# Substitutions in a minibinder for a Bacillota AAA+ ATPase domain

The target is an AAA+ ATPase domain-containing protein from Bacillota.

Target sequence: MKNIFLTGEVGVGKTTVIQKTLSLLLSAECGGFRTVSTTPITKGAILDVFIEKAWAQTPHDTEHLVGSRLSDGHFTSYTSAFDTIGTSILASCPINAKLIIMDELGLMESDAKKFQTAVMDTLDGSIPVLGVIKPKHSDFLDAIRAHKRSEIFVVTKDNRETLPFVLASMLLRD

Starting binder sequence: NRFEEMLDFIIEMKEDAPESMKEPFAEFIEEARRIYEEYKRTGDERRFRWKIGKAQFTFIQRILRLEEEAAAQ

Predicted structure:
């Protein structure tokens, strides 16, 4: 069972590589999560980050809010949302899921210990993971990269068009 | 529908692909549509999964071989 993690510079196309890989798999249902930066609902913020189910529409409300960039430039993360809703999303994977999406893992969840445990348990599970890990260091992110099933691919301008086919080939080998 | 959305994304990939790869893309897109139309008529999910999986595997391996050949130039 492989856990595939994409990394690389901001804006190089990591989420697009995941989307192309999923499209090439046509019949695959997925579980897991994604985080989306978008128009804020938080007073005084210029940007809010919400956690969503990878397989369904998820409301962008205070329950799913995991981070905010405030008007003074500071970034706040919401540890409790990761530990409650984030953990619940990982636990409620669709019964027929063939793939778990984790787009993306970074520093926002650094204090969210329940969420981190749920992530590590998922990496030990029976369903392969396809995710994005920021090129940042923390005990949590280092543990993901060091996990025995983890395989890390650096996305670049030179390989981003071929990677979806490589990843889809690896995932179809079951 | 999810199948059509995913296929539309593959069509977009074809538009950006090198000329040498456009024929493999076109053949897969057409085959995938035929397989899906059969599934819509029959409701036979197991046959659909078998046929679409075989078509997917063939297409992906064909593209990877073409990429490997281009890199060897």
């Amino acid at each position: 069972m492989k856990n595939i993690f994409l990394t690389g510079e901001v804006g190089v196309g990591k989420t697009t590589v995941i989307q192309k890989t999923l499209s090439l798999l046509l019949s695959a249902e997925c579980g897991g999560f994604r985080t989306v930066s978008t128009t804020p609902i938080t007073k005084g913020a210029i940007l809010d980050v919400f956690i969503e189910k990878a397989w369904a529409q998820t409301p962008h409300d205070t329950e799913h809010l995991v981070g905010s960039r405030l008007s003074d430039g500071h970034f706040t993360s919401y540890t409790s949302a990761f530990d409650t809703i984030g953990t619940s999303i990982l636990a409620s994977c669709p019964i027929n899921a063939k793939l778990i999406i984790m787009d993306e893992l970074g520093l926002m969840e650094s204090d969210a210990k329940k969420f981190q445990t749920a992530v590590m348990d998922t990496l030990d599970g029976s369903i392969p993971v396809l995710g994005v890990i920021k090129p940042k260091h923390s005990d949590f992110l280092d543990a993901i990269r060091a996990h025995k099933r983890s395989e890390i691919f650096v996305v670049t301008k030179d390989n981003r068009e071929t990677l979806p086919f490589v990843l889809a080939s690896m995932l179809l080998r079951d | 529908n999810r199948f059509e959305e995913m296929l539309d994304f593959i069509i977009e990939m074809k538009e950006d692909a090198p000329e040498s790869m456009k024929e493999p893309f076109a053949e897969f897109i057409e085959e995938a549509r035929r397989i899906y139309e059969e599934y819509k008529r029959t409701g036979d999910e197991r046959r659909f999964r078998w046929k679409i999986g075989k078509a997917q595997f063939t297409f992906i391996q064909r593209i990877l071989r073409l990429e490997e050949e281009a890199a060897a130039q």

All structures and binding effects described here are predicted by computation, and none is measured.

## Around target Leu24 and Phe165

What does p.Ile10Asn do in binder helix 1, where isoleucine rests against target Ser23, Leu24 and Leu26? Predicted binding is greatly reduced, and the candidate cannot be placed reliably on the target. The polar amide is probably a poor partner for the leucines, which offer it no side-chain hydrogen bonds. The starting sequence remains the working design.

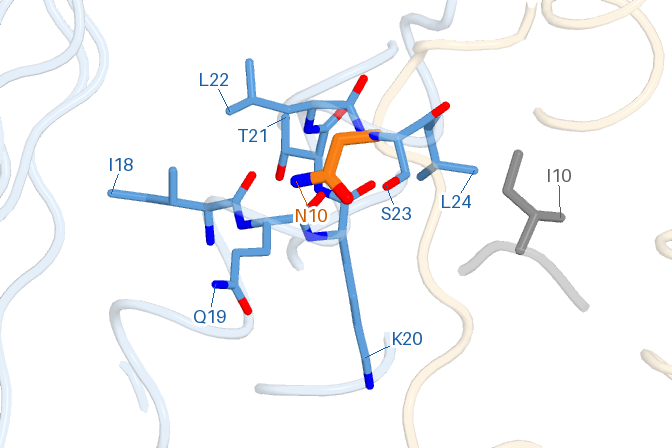
The p.Ile10Asn candidate overlaid on the earlier pose near target Ser23 and Leu24, with the old side chain gray, the new one orange and target residues blue. The close-ups each come from a single predicted structure, whose polar contacts are dashed; some don't hold up in repeat predictions, and the text doesn't count them.

How does p.Glu67Tyr fare in helix 3, replacing a glutamate that touches and hydrogen-bonds to target Thr162? Predicted binding is improved, and this candidate becomes the working design. Tyrosine gives up the hydrogen bond but stays against Thr162 and also reaches target Phe165. Its ring likely helps cover that hydrophobic side chain.

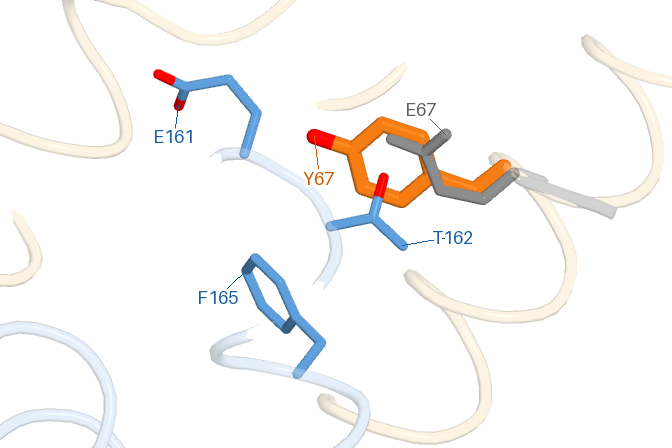
The p.Glu67Tyr substitution beside target Glu161, Thr162 and Phe165.

What happens with p.Arg49Tyr and p.Ile63Lys in helix 3, where the arginine grazes target Ser27 and the isoleucine lies against Phe165? The pair is computed to be strongly unfavorable, with no dependable bound arrangement. A charge beside the Phe165 ring is a plausible cause, though neither substitution is tested alone.

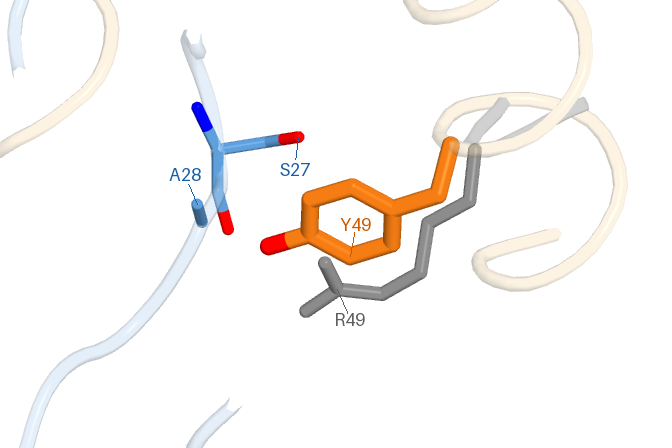
The p.Arg49Tyr substitution, overlaid on the earlier pose, near target Ser27 and Ala28.

Binder Leu64 touches target Phe165 and Val166, while binder Tyr67 meets Thr162 and Phe165, so what follows from p.Leu64Ser with p.Tyr67Trp? Predicted binding is sharply reduced, and the binder's placement becomes uncertain. Serine removes nonpolar surface and favors a helix less, while tryptophan may be too bulky; either could contribute.

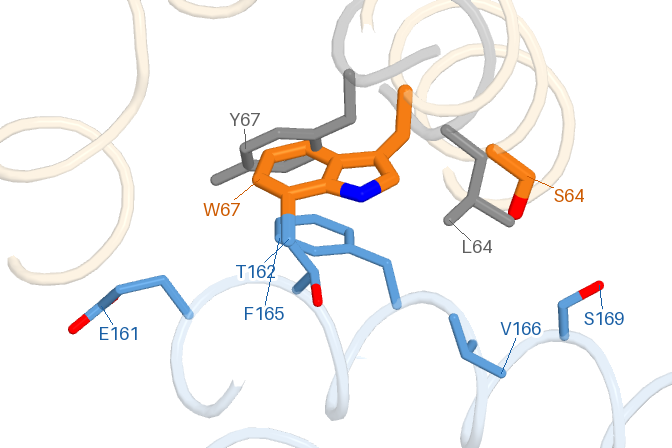
Substitutions p.Leu64Ser and p.Tyr67Trp facing target Thr162, Phe165 and Val166.

## Target Leu26, Leu172 and their surroundings

What comes of p.Leu7Met in helix 1 and p.Phe57Met in helix 3, whose original residues only brush target Leu26 and Leu172, respectively? Predicted binding is essentially unchanged, and neither is kept. Each methionine makes fuller contact with its leucine, but hydrogen bonds disappear from binder Gln56 to the target Leu25 backbone and from binder Gln61 to target Ser169. The gains and losses may cancel.

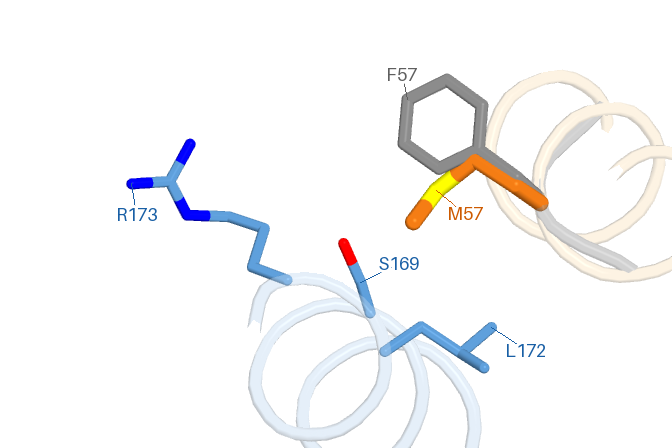
The p.Phe57Met substitution near target Ser169, Leu172 and Arg173.

And p.Met13Glu with p.Phe57Ser, given that the helix 1 methionine touches target Lys20, Leu24 and Phe165, and the phenylalanine skims Leu172? This candidate is computed to be unfavorable. Binder Glu13 retains only Lys20, while Ser57 still skims Leu172. Lost hydrophobic contact at position 13 seems the likelier cause, although the serine may share in it.

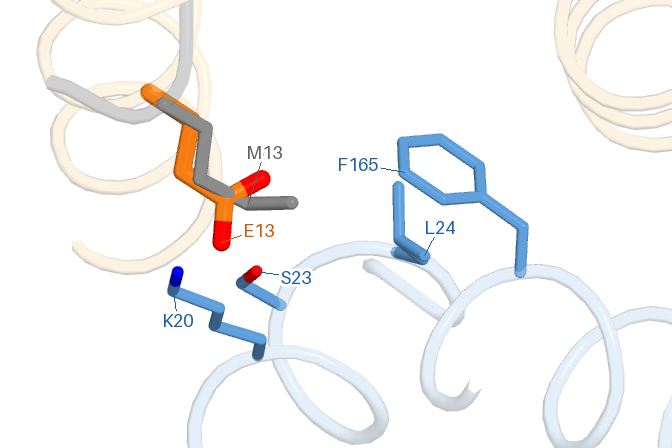
The p.Met13Glu substitution among target Lys20, Ser23, Leu24 and Phe165.

What if p.Phe28Met in helix 2 accompanies p.Gln56Tyr in helix 3? Both original residues touch target Leu26, and the glutamine also contacts Leu25 and hydrogen-bonds to the backbone of Leu24 and Leu25. Predicted binding is greatly reduced. No trustworthy complex emerges, perhaps because tyrosine cannot reproduce those bonds or methionine fills the phenylalanine's space poorly.

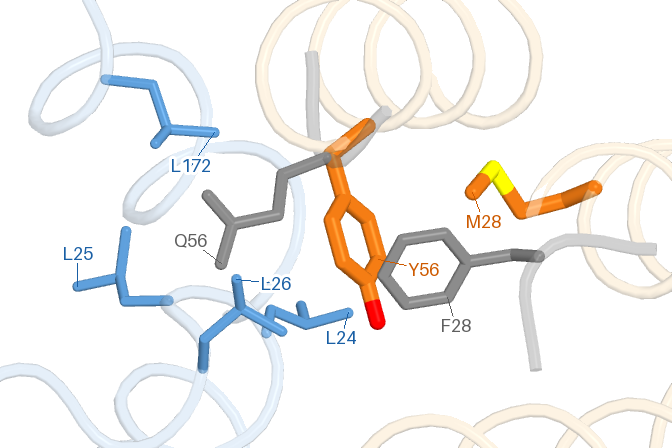
Substitutions p.Gln56Tyr and p.Phe28Met with target Leu24, Leu25, Leu26 and Leu172.

How about p.Phe28Arg with p.Ile63Pro, replacing residues that sit against target Leu26 and Phe165, respectively? The combination is computed to be highly unfavorable and leaves the bound position unresolved. Arginine brings charge to a nonpolar site and proline tends to break helices, so either might be responsible.

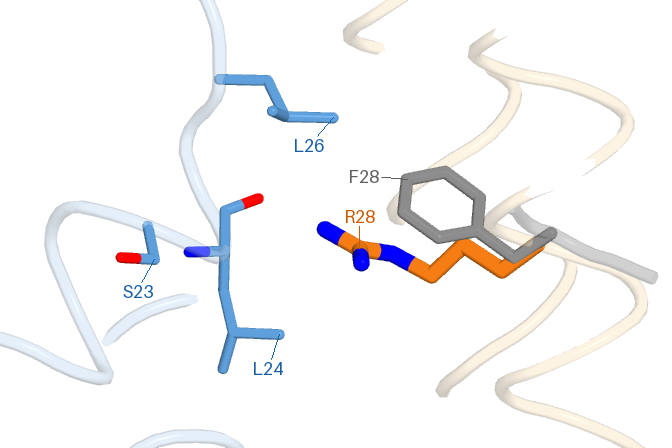
The p.Phe28Arg substitution, overlaid on the earlier pose, near target Ser23, Leu24 and Leu26.

What does p.Arg49Met alone do where arginine makes glancing contact with target Ser27? It leaves predicted binding about the same and is not adopted. Methionine settles more fully against Ser27, but covering a small polar residue at the rim probably offers little.

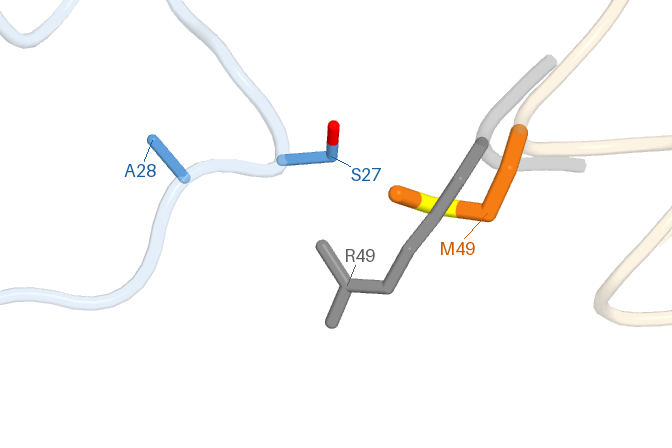
The p.Arg49Met substitution beside target Ser27 and Ala28.

## The flanks at target Val166 and Leu26

What is the effect of p.Leu64Val, which shortens a side chain lying across target Phe165 and Val166? Predicted binding is reduced by a large margin. Valine keeps Phe165 but loses Val166, and binder Ile60 also parts from Phe165. Valine branches close to the backbone, which may suit this helix poorly and disturb neighboring packing.

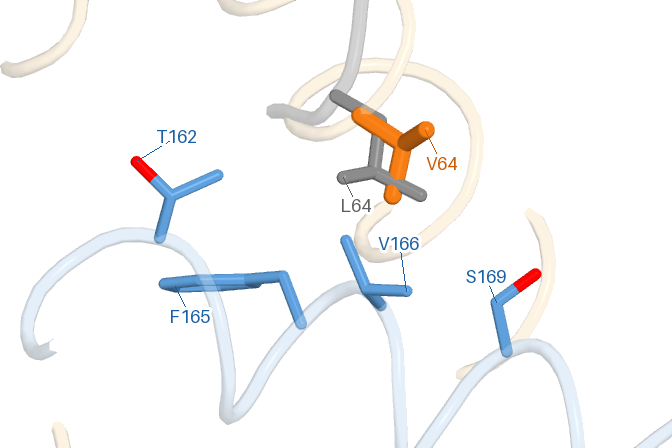
The p.Leu64Val substitution with target Thr162, Phe165, Val166 and Ser169.

Binder Arg2 in helix 1 forms a salt bridge with target Glu29, and binder Phe25 in helix 2 touches target Phe165, so how do p.Arg2Val and p.Phe25Asn fare together? They are computed to be very unfavorable, and the candidate has no reliable placement. Removing the charge pair, the aromatic contact or both could account for this.

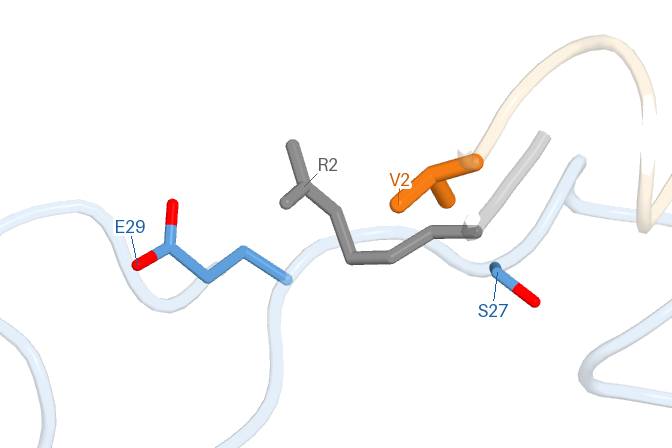
The p.Arg2Val substitution near target Ser27 and Glu29.

What about p.Leu7Asp, at a leucine that only lightly touches target Leu26? Predicted binding is much reduced. Aspartate makes no lasting target contact, and binder Ile10 loses Leu26. Since methionine is tolerated here in a paired substitution, the position may need a nonpolar residue to support its neighbors.

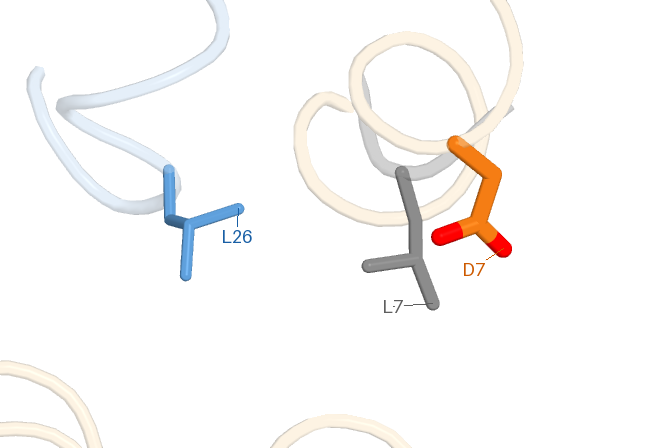
The p.Leu7Asp substitution and target Leu26.

## The target Leu25 backbone and the Phe165 ring

What results from p.Asp16Thr with p.Gln56Arg? The helix 1 aspartate has no persistent target contact, whereas the glutamine hydrogen-bonds to the backbone of target Leu24 and Leu25 and touches Leu25 and Leu26. Predicted binding is improved, and both substitutions join Tyr67 in the working design.

Binder Arg56 keeps the glutamine's contacts except the Leu24 bond and extends to target Leu172, while binder Thr16 grazes target Glu161. Elsewhere, binder Ile10 loses target Leu26 and binder Ile60 loses target Ser169. Arginine's longer reach may help, but its share cannot be separated from threonine's.

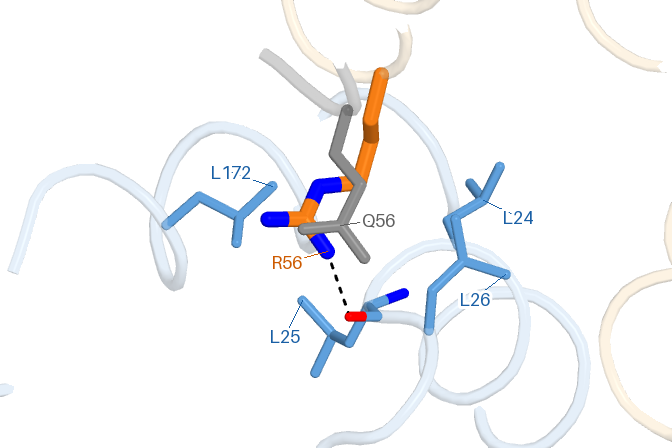
The p.Gln56Arg substitution among target Leu24, Leu25, Leu26 and Leu172.

How does p.Phe25Ile fare, exchanging the ring that meets target Phe165 for a smaller hydrophobic group? It is computed to be strongly unfavorable. Isoleucine has no consistent contact with the target, and binder Phe3 and Ile10 lose target Leu26 and Ser23, respectively. Hydrophobicity alone seems insufficient here without the ring's size and shape.

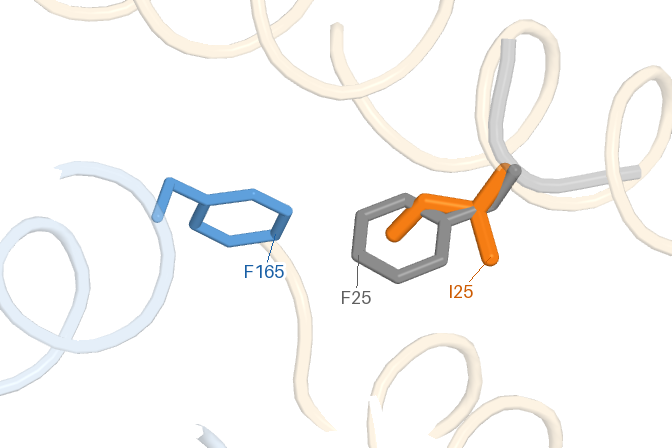
The p.Phe25Ile substitution and target Phe165.

What happens with p.Phe9Tyr and p.Leu64Ala, where the helix 1 phenylalanine lies along target Gln19, Lys20 and Ser23 and the leucine covers Phe165 and Val166? The pair is computed to be favorable and is carried into the working design.

Binder Tyr9 now meets target Lys20, Leu24 and Phe165, while Ala64 only brushes Phe165, Val166 and Ser169. Binder Arg2 gains target Leu26 and Ala28, and binder Met6 gains Leu24; binder Phe3, Ile10 and Met13 lose target Leu26, Ser23 and Lys20, respectively. The binder appears to reseat itself, which may explain why a small residue is acceptable at position 64, though neither substitution can be credited alone.

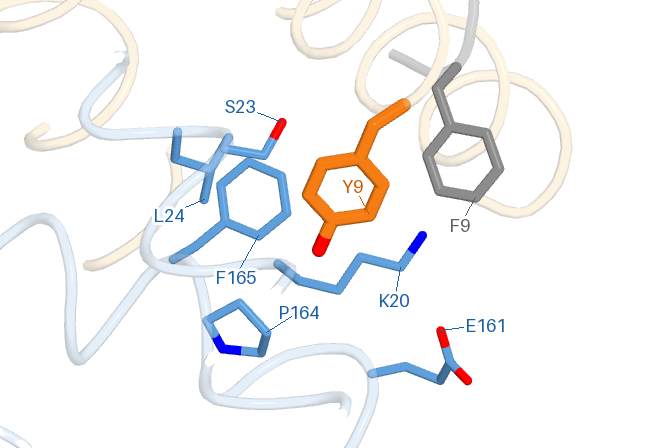
The p.Phe9Tyr substitution near target Lys20, Leu24 and Phe165, with the old binder overlaid on the new pose.

What do p.Arg56Lys and p.Ile63Met do, when the arginine hydrogen-bonds to the target Leu25 backbone and the isoleucine touches Phe165? Predicted binding is greatly reduced. Lysine contacts Leu26 without that bond, while methionine stays on Phe165. Binder Tyr9 gains target Ser23, but binder Arg2 loses Leu26 and binder Met6 loses Ser23 and Leu24. The missing bond or the altered shape at position 63 could be responsible.

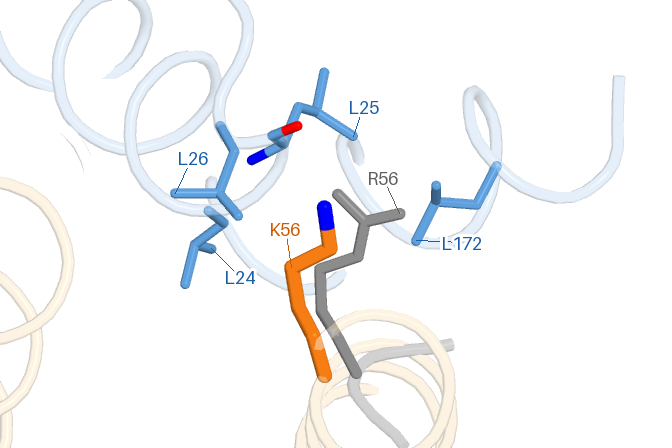
The p.Arg56Lys substitution with target Leu24, Leu25, Leu26 and Leu172.

And p.Phe59Ala with p.Ala64Ile in helix 3, where the phenylalanine rests on target Phe165 and the alanine skims Phe165, Val166 and Ser169? This exchange is computed to be highly unfavorable. Ala59 has no sustained target contact, while Ile64 engages Phe165 and Val166. Binder Arg56 gains a bond to the target Leu24 backbone, binder Ile60 trades Leu24 and Ala168 for Phe165, and binder Phe57 loses Leu172. Added bulk at position 64 apparently cannot replace the missing ring, and may itself fit poorly.

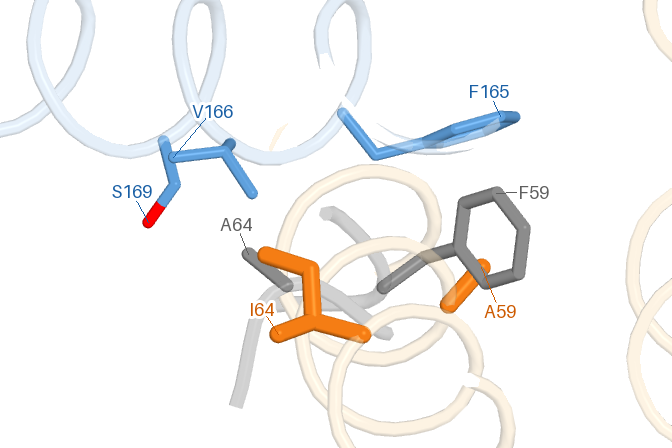
Substitutions p.Ala64Ile and p.Phe59Ala facing target Phe165, Val166 and Ser169.

What does p.Ile63Met do by itself, at the isoleucine that lies against target Phe165? Predicted binding is sharply reduced. Methionine still touches Phe165, but binder Met6 loses target Leu24 and binder Tyr9 loses Phe165, suggesting that isoleucine's shape helps position helix 1. This substitution could therefore suffice to explain the earlier result with p.Arg56Lys.

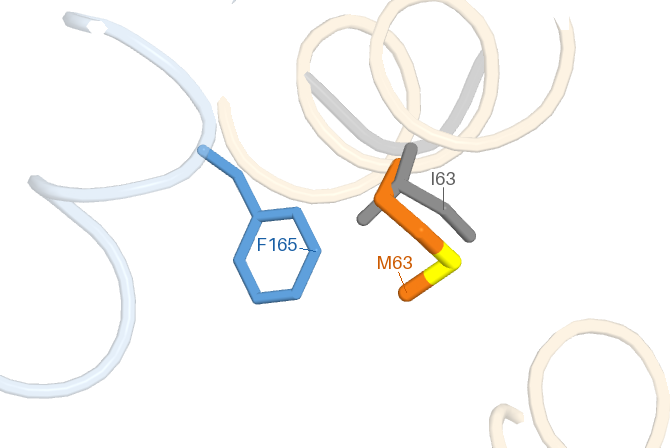
The p.Ile63Met substitution beside target Phe165.

## The whole interface

The best design carries p.Phe9Tyr, p.Asp16Thr, p.Gln56Arg, p.Leu64Ala and p.Glu67Tyr. Its predicted binding is greatly improved over the start, and its interface is modelled with confidence.

Final binder sequence: NRFEEMLDYIIEMKETAPESMKEPFAEFIEEARRIYEEYKRTGDERRFRWKIGKARFTFIQRIARLYEEAAAQ

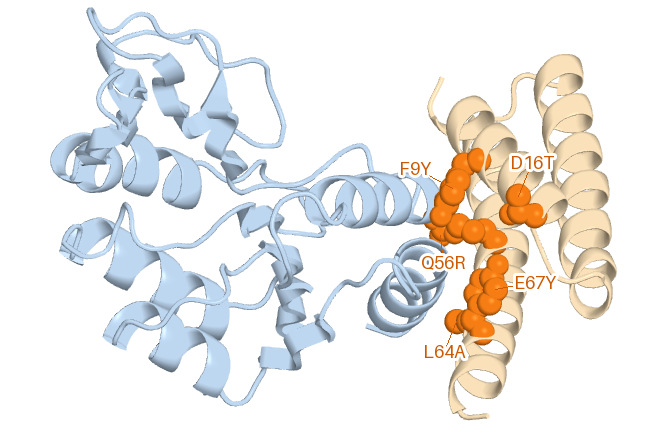
The final complex, with the target pale blue, the binder pale orange and side chains that differ from the start as orange spheres.

The predictions favor a binder that surrounds target Phe165 with aromatic residues at positions 9, 25, 59 and 67, together with nonpolar Met13 and Ile63. Target Leu24 is covered by binder Met6, Tyr9, Ile10 and Ile60, and target Leu172 by binder Phe57 and Ile60. Polar groups suit places where they have partners: binder Arg56 hydrogen-bonds to the target Leu25 backbone, and binder Gln61 to target Ser169 and Arg173.

They disfavor asparagine at binder position 10 and aspartate at 7, and, on the less direct evidence of paired substitutions, charges at 13, 28 and 63. Shape matters even among hydrophobic residues: isoleucine at 25, methionine at 63 and valine at 64 are best avoided, whereas alanine at 64 is accommodated alongside Tyr9.